# Reading a minibinder interface on lachrymatory-factor synthase-like protein

The binder covers a mostly helical patch of the lachrymatory-factor synthase-like protein of Impatiens glandulifera, where nonpolar side chains lie among charged and polar ones. It is an 81-residue minibinder that reaches this surface with its first two helices and adjoining loops.

Target sequence: MANIEVAEQKRWEGTTKSKINGVSKDRVWPFLADFFNWQTIFLAIESSVGVEGISGEIVCVRKVVLKPEASLGWEGKYSRWGFEKLVEIDHIRKWMRYEVLDNTFGCNNYEATITLLPLEGNSEGSELVWSFSLDPVEDGRSLDTMIAAYKANLESVSARVEQLFGIEENK

Starting binder sequence: MEEGLTEEERLEAVLRRLMMNKMRRLYELGLKGMSPEEQRKVLRRYLELYVAREPPRVQRIFDRVFDEVYEEFRREVEARR

Predicted structure:
Amino acid sequence: MANIEVAEQKRWEGTTKSKINGVSKDRVWPFLADFFNWQTIFLAIESSVGVEGISGEIVCVRKVVLKPEASLGWEGKYSRWGFEKLVEIDHIRKWMRYEVLDNTFGCNNYEATITLLPLEGNSEGSELVWSFSLDPVEDGRSLDTMIAAYKANLESVSARVEQLFGIEENK
Amino acid sequence: MEEGLTEEERLEAVLRRLMMNKMRRLYELGLKGMSPEEQRKVLRRYLELYVAREPPRVQRIFDRVFDEVYEEFRREVEARR
């Protein structure tokens, strides 16, 4: 009868969110759209260098190198790098979608969407939403571990953007 | 010819061009409409992060030339209206 494909790989999917206080999505957007410069706002990124195209325009490709400590439980002592292609971007609605190509992160068929939303009840704030999908990782990491690490990274992005705009810490 | 240029002068020329290009790009992507003073603050903080991984001499050049490059950028923006 219908094989529901226990043999088919179940995709890993995750969504994480972080609030950015005091900075509207329109003001946050240029730092995300500057695809070849994410190391300035993503703590885990060592470098994010353009290898094809123009930053923030489709189609463009960057080479990302992660800091050693950004392994998300991976105990590799080697540089982690990946080529990532910006495949869709909406500068009006403030979202983008990118794919990870050749990489050492353990990611296969990886796709992510990054969206900026208005913060509910606060016209001067925004919410950063990061959704991803990939084939299950075969190196012993769990999806829950990856989601937790992504959330921590997003919170650091929010803090960095707040710092750029001179926003006090939440106290 | 560049026979008269020191390494520092070459670094400065590259850094100035890079800073100008970043200012232009960020302005186009979403910093239009901010006051010039707030643009200056945000751009300075961003570029400090951008050069933060460079040797100290590059950071010193950045500190010395930022105001001049920013004013050049503002003149370019004002000329376009």
């Amino acid at each position: 009868m219908a094989n529901i494909e226990v043999a088919e790989q179940k995709r890993w999917e995750g969504t994480t969110k972080s609030k950015i206080n005091g900075v509207s999505k329109d003001r946050v957007w240029p730092f995300l759209a500057d695809f070849f410069n994410w190391q300035t706002i993503f703590l885990a990124i060592e470098s994010s260098v353009g290898v094809e195209g123009i930053s923030g325009e489709i189609v463009c490709v960057r080479k990302v190198v992660l800091k050693p400590e950004a392994s998300l439980g991976w105990e590799g002592k080697y540089s982690r790098w990946g080529f990532e292609k910006l495949v869709e971007i909406d500068h009006i609605r403030k979202w983008m979608r990118y794919e990870v190509l050749d990489n050492t992160f353990g990611c296969n068929n990886y796709e992510a969407t990054i969206t900026l939303l208005p913060l509910e009840g606060n016209s001067e704030g925004s919410e950063l939403v990061w959704s991803f999908s990939l084939d299950p990782v075969e190196d012993g990491r769990s999806l829950d571990t990856m989601i937790a690490a992504y959330k921590a990274n997003l919170e650091s992005v929010s803090a960095r953007v707040e710092q750029l705009f001179g926003i006090e810490e939440n106290k | 010819m560049e026979e008269g240029l020191t390494e520092e002068e070459r670094l400065e020329a590259v850094l100035r061009r890079l800073m100008m290009n970043k200012m232009r790009r960020l302005y186009e992507l979403g910093l239009k409409g901010m006051s010039p003073e707030e643009q200056r603050k945000v751009l300075r903080r961003y570029l400090e992060l951008y050069v933060a991984r460079e040797p100290p001499r590059v950071q010193r050049i950045f500190d010395r030339v930022f105001d001049e490059v920013y004013e050049e950028f503002r003149r370019e923006v004002e000329a376009r209206r």

All structures and binding changes described here are computational predictions, not experimental observations. Each variant is made from the incumbent, the best design so far, and is compared with it.

## L29R

Binder L29, in helix 1, rests against target P30. How does arginine fare in its place?

Result: The variant scores below the incumbent, so the starting design stays. R29 still meets P30, but binder Y46 loses contact with target L164. The added positive charge may be unwelcome on a target helix that also carries R27.

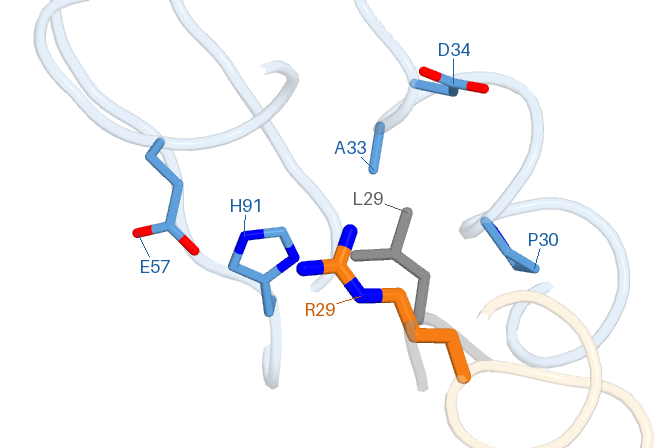
L29R, with the old side chain in gray, the new one in orange, and target P30, A33, D34, E57 and H91 in blue. Here and below, any dashes link polar atoms that lie close in one sampled model; the description keeps to bonds found in a majority of the models.

## M34H and R53Q

Both positions lie in binder loops. M34 sits against target R27 and F165, while R53 forms a salt bridge with target E46, close to the like charge of target K67. What happens when both change?

Result: The pair scores far below the incumbent and is dropped. The model cannot place the binder reliably. Losing a nonpolar contact, a salt bridge or both could be responsible.

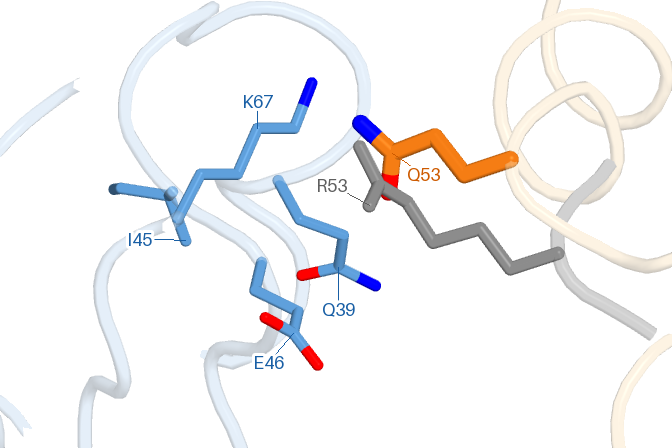
R53Q with target Q39, I45, E46 and K67.

## R25Q

In helix 1, binder R25 makes a salt bridge with target E57. What does neutral glutamine do here?

Result: It scores about level with the incumbent and is not kept. Q25 only grazes target D34 and S55, and binder Y46 loses its contact with target L164. The salt bridge appears to contribute little, as is common for exposed charge pairs.

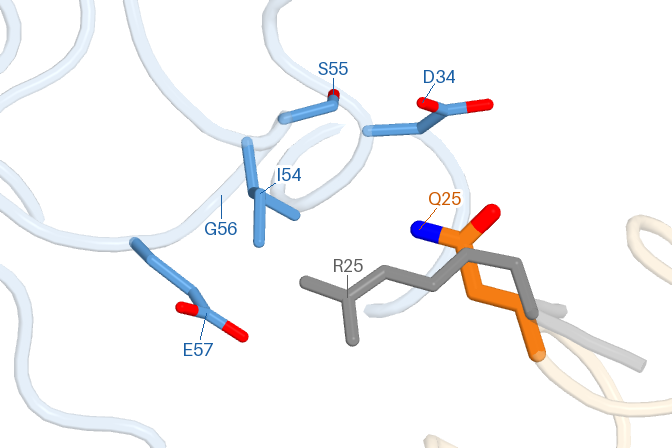
R25Q with target D34, S55 and E57.

## Y46N

Binder Y46, in helix 2, lies against target F31, T40 and L164 and hydrogen-bonds to target D34. How does the smaller asparagine compare?

Result: This substitution scores far below the incumbent, and tyrosine stays. No dependable bound arrangement emerges. Asparagine can form hydrogen bonds, but it probably lacks the reach and surface to replace the ring.

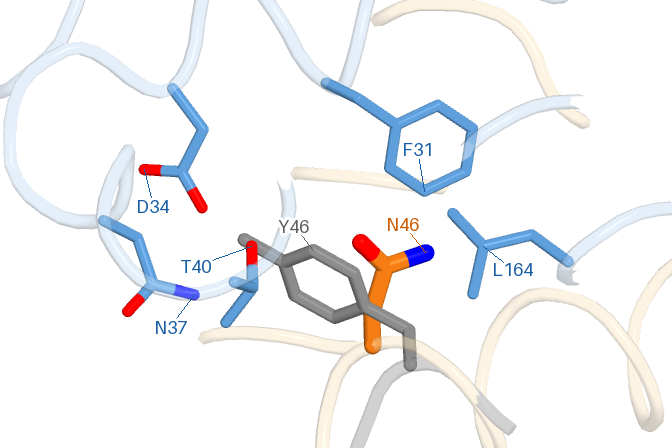
Y46N laid onto the earlier design's pose, with target F31, D34, N37, T40 and L164.

## L29E

What follows when binder L29, the helix 1 contact with target P30, becomes glutamate?

Result: The variant scores about the same as the incumbent, which keeps its leucine. E29 still touches P30, and binder Y46 again parts from target L164. Arginine gives the same contact changes yet fares worse, which suggests that the sign of the charge matters here.

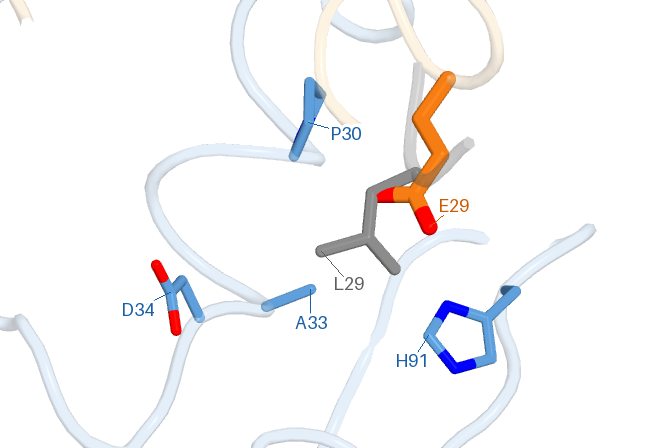
L29E with target P30, A33, D34 and H91.

## M34L

The binder's loop residue M34 contacts target R27 and F165. How does branched leucine compare with methionine?

Result: The two score roughly alike, and M34 remains. L34 keeps the contact with R27 but not with F165, so an aliphatic side chain of similar size seems sufficient.

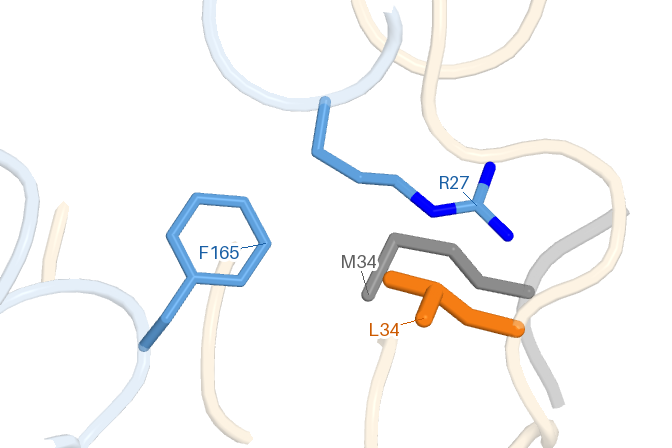
M34L with target R27 and F165.

## R25F

Binder R25 pairs with target E57 from helix 1. What is the effect of exchanging its charge for an aromatic ring?

Result: R25F scores above the incumbent and takes its place. F25 lies against target A33 and D34, and binder L29 gains contact with target H91. Since removing the charge with glutamine changes little, the gain probably comes from the ring's packing.

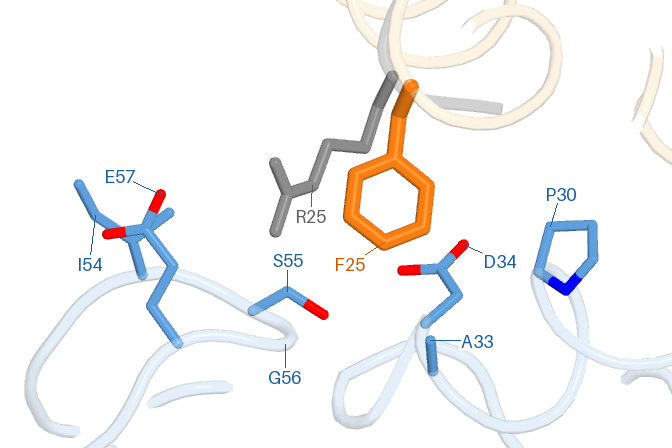
R25F with target P30, A33, D34 and E57.

## V14A and E48K

Neither binder V14, in helix 1, nor binder E48, in helix 2, has a lasting contact with the target. What comes of shrinking one and reversing the other's charge?

Result: Together they score above the incumbent, and both are carried forward with F25. Neither new residue engages the target steadily, although binder L31 now meets target F31. A subtle shift in shape or charge is possible, but neither substitution can be credited alone.

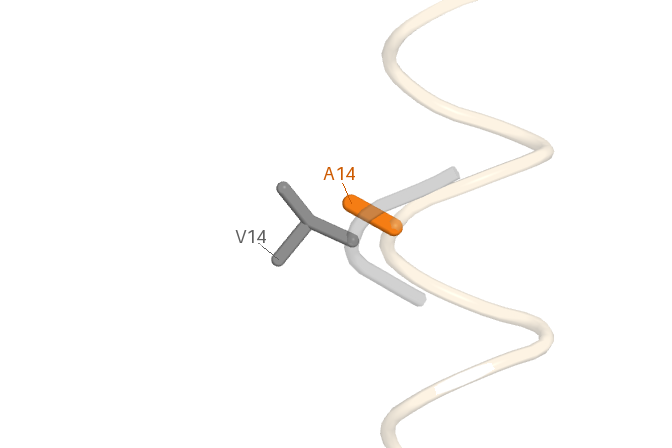
V14A, with no target residue near enough to be drawn.

## F25N and L26I

In binder helix 1, F25 covers target A33 and D34, while L26 covers target P30 and F31. How do asparagine and isoleucine fare at these positions?

Result: The variant scores below the incumbent and is set aside. I26 keeps both partners, but N25 holds no stable contact, and binder L31 leaves target F31. Loss of the ring is a plausible cause, though isoleucine's different branching may contribute.

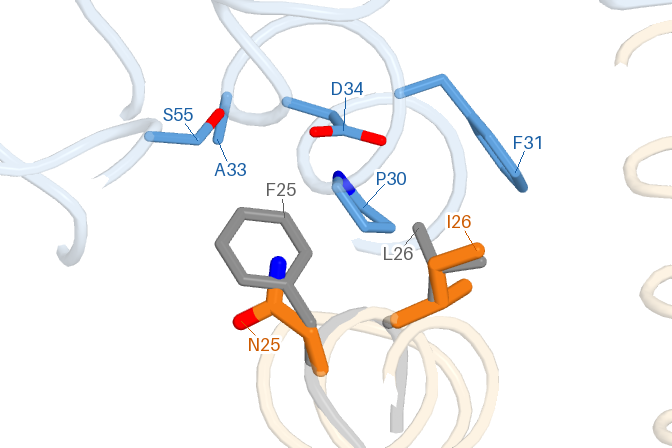
F25N and L26I with target P30, F31, A33, D34 and S55.

## M34Y

What happens when tyrosine replaces binder M34, the loop residue resting on target R27 and F165?

Result: M34Y scores far below the incumbent and is discarded, with the binder's placement left uncertain. Leucine is tolerated here, so a rigid ring with a polar group may fit poorly. The earlier histidine variant agrees with this reading, although it also carries R53Q.

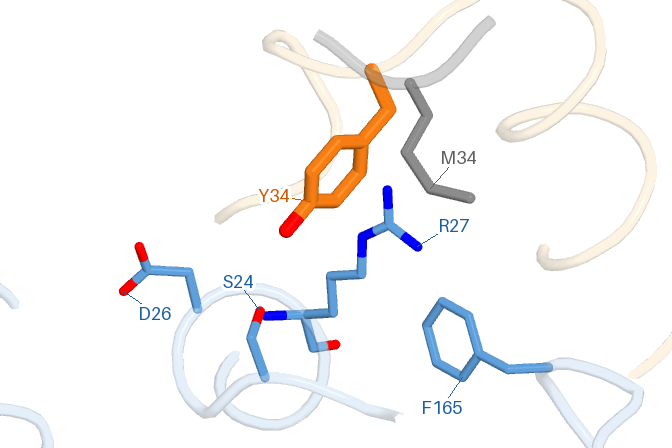
M34Y with target S24, D26, R27 and F165.

## M19L

Binder M19, in helix 1, makes no persistent contact with the target. How does leucine do there?

Result: Scoring above the incumbent, this variant becomes the new one. L19 has no steady target partner either, but binder Y50 gains hydrogen bonds to target D34 and N37. Binder L31 moves from target F31 to P30, and binder K22 loses its packing against D34 while keeping their salt bridge. Leucine may act indirectly, by adjusting how the helices sit.

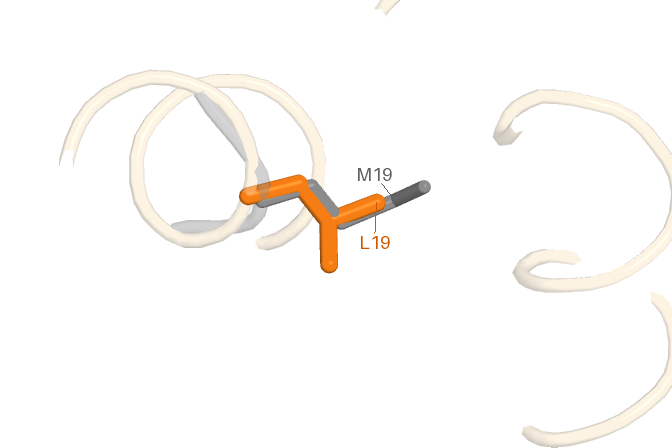
M19L, with no target residue close enough to appear.

## P56K

Binder P56, in helix 3, has no regular contact with the target. What does a flexible, charged lysine change?

Result: The variant scores on a par with the incumbent, and proline stays. K56 likewise finds no steady partner, suggesting that this position has little influence on the interface.

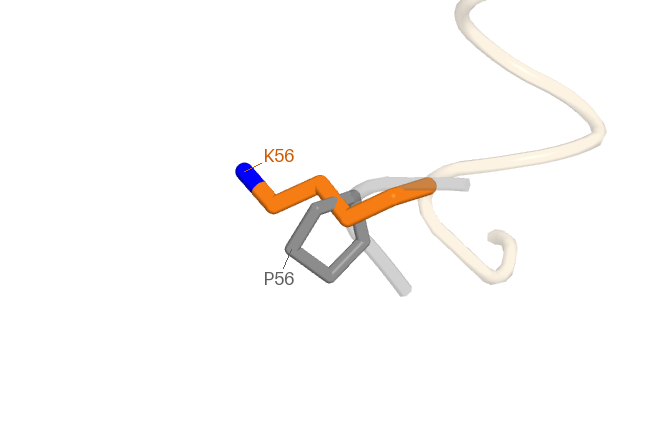
P56K, with no target residue within drawing distance.

## R45H

From helix 2, binder R45 lies along target L164 and hydrogen-bonds to its backbone. How does histidine compare?

Result: It scores far below the incumbent, so arginine is retained. H45 touches target Q163 and L164 but lacks the backbone hydrogen bond. Binder Y46 and Y50 lose hydrogen bonds to target T40 and D34, respectively, and binder L31 leaves target P30. Arginine's long reach probably secures an anchor that positions the rest of the interface.

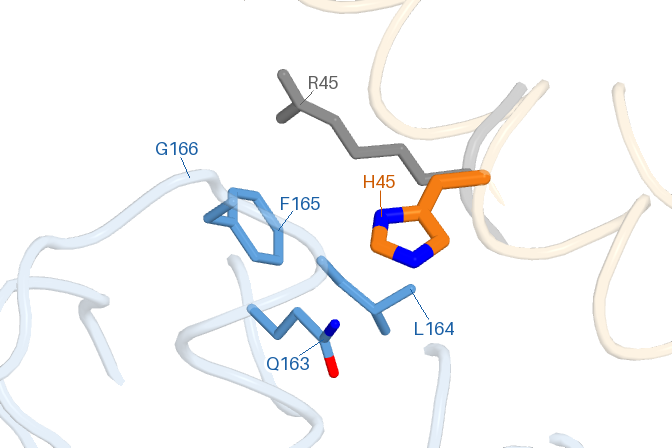
R45H with target Q163, L164, F165 and G166.

## K22T

Binder K22, in helix 1, forms a salt bridge with target D34. What is the effect of a short, neutral threonine?

Result: K22T scores about even with the incumbent and is not adopted. T22 merely brushes D34, so this salt bridge appears dispensable, perhaps because binder Y46 and Y50 also hydrogen-bond to that aspartate.

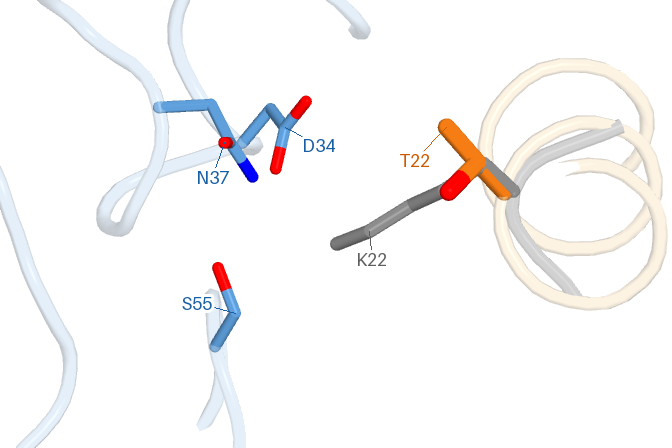
K22T with target D34, N37 and S55.

## G33D and Y70F

Binder G33, in a loop, lightly touches target R27, while binder Y70, in helix 3, has no sustained target contact. How does this pair of substitutions fare?

Result: The pair scores below the incumbent and is not kept. D33 still only skims R27, and the backbones of binder G30 and K32 lose their hydrogen bonds to it. Binder L31 loses target P30, although binder V42 gains target F31. Glycine may permit a loop shape that aspartate disfavors, but an effect of Y70F cannot be excluded.

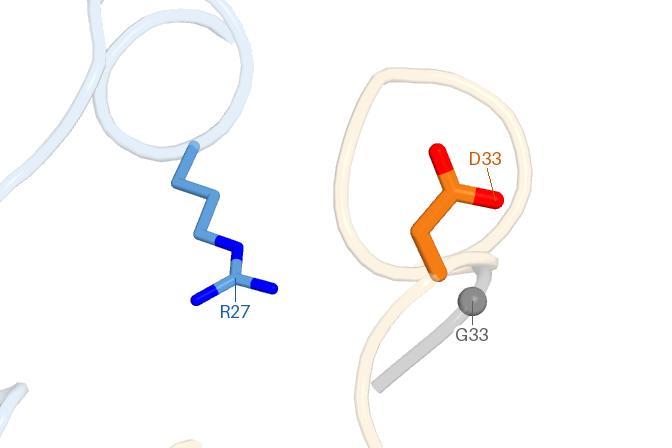
G33D with target R27.

## The final design

The best design carries V14A, M19L, R25F and E48K. It scores far above the starting design, and its interface is predicted with confidence.

Final binder sequence: MEEGLTEEERLEAALRRLLMNKMRFLYELGLKGMSPEEQRKVLRRYLKLYVAREPPRVQRIFDRVFDEVYEEFRREVEARR

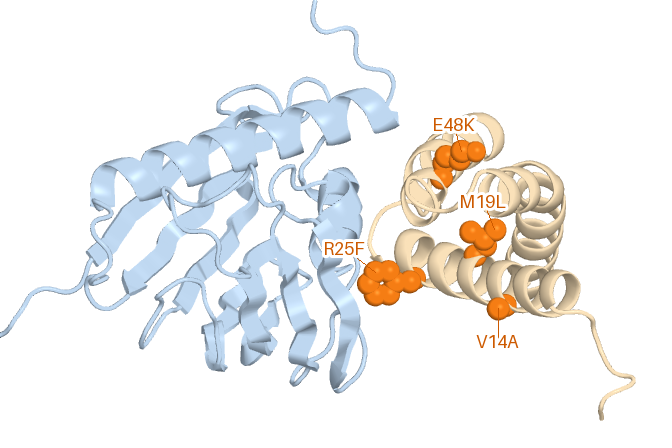
The final complex, with the target in pale blue, the binder in pale orange and side chains that differ from the start as orange spheres.

## What this target wants from a binder

The predictions favor nonpolar cover over target P30, F31, L164 and F165, secured by hydrogen bonds. The clearest anchors are in binder helix 2: arginine at 45, which reaches the target backbone, and tyrosine at 46, which both packs and hydrogen-bonds. Binder L26, V42, L49, Y50 and R53 add contacts, though no variant tests them singly.

In helix 1, the model prefers phenylalanine at 25 to a charged or amide side chain. In the following loop it favors methionine or leucine at 34 and, apparently, a backbone able to hydrogen-bond to target R27. L19 and the A14/K48 pair are also favored despite having no steady target contact, whereas the salt bridges from binder positions 22 and 25 add little to predicted binding.

The predictions argue against arginine at 29, tyrosine at 34, histidine at 45 and asparagine at 46. They also disfavor M34H with R53Q, F25N with L26I, and G33D with Y70F, without showing which member of each pair is responsible.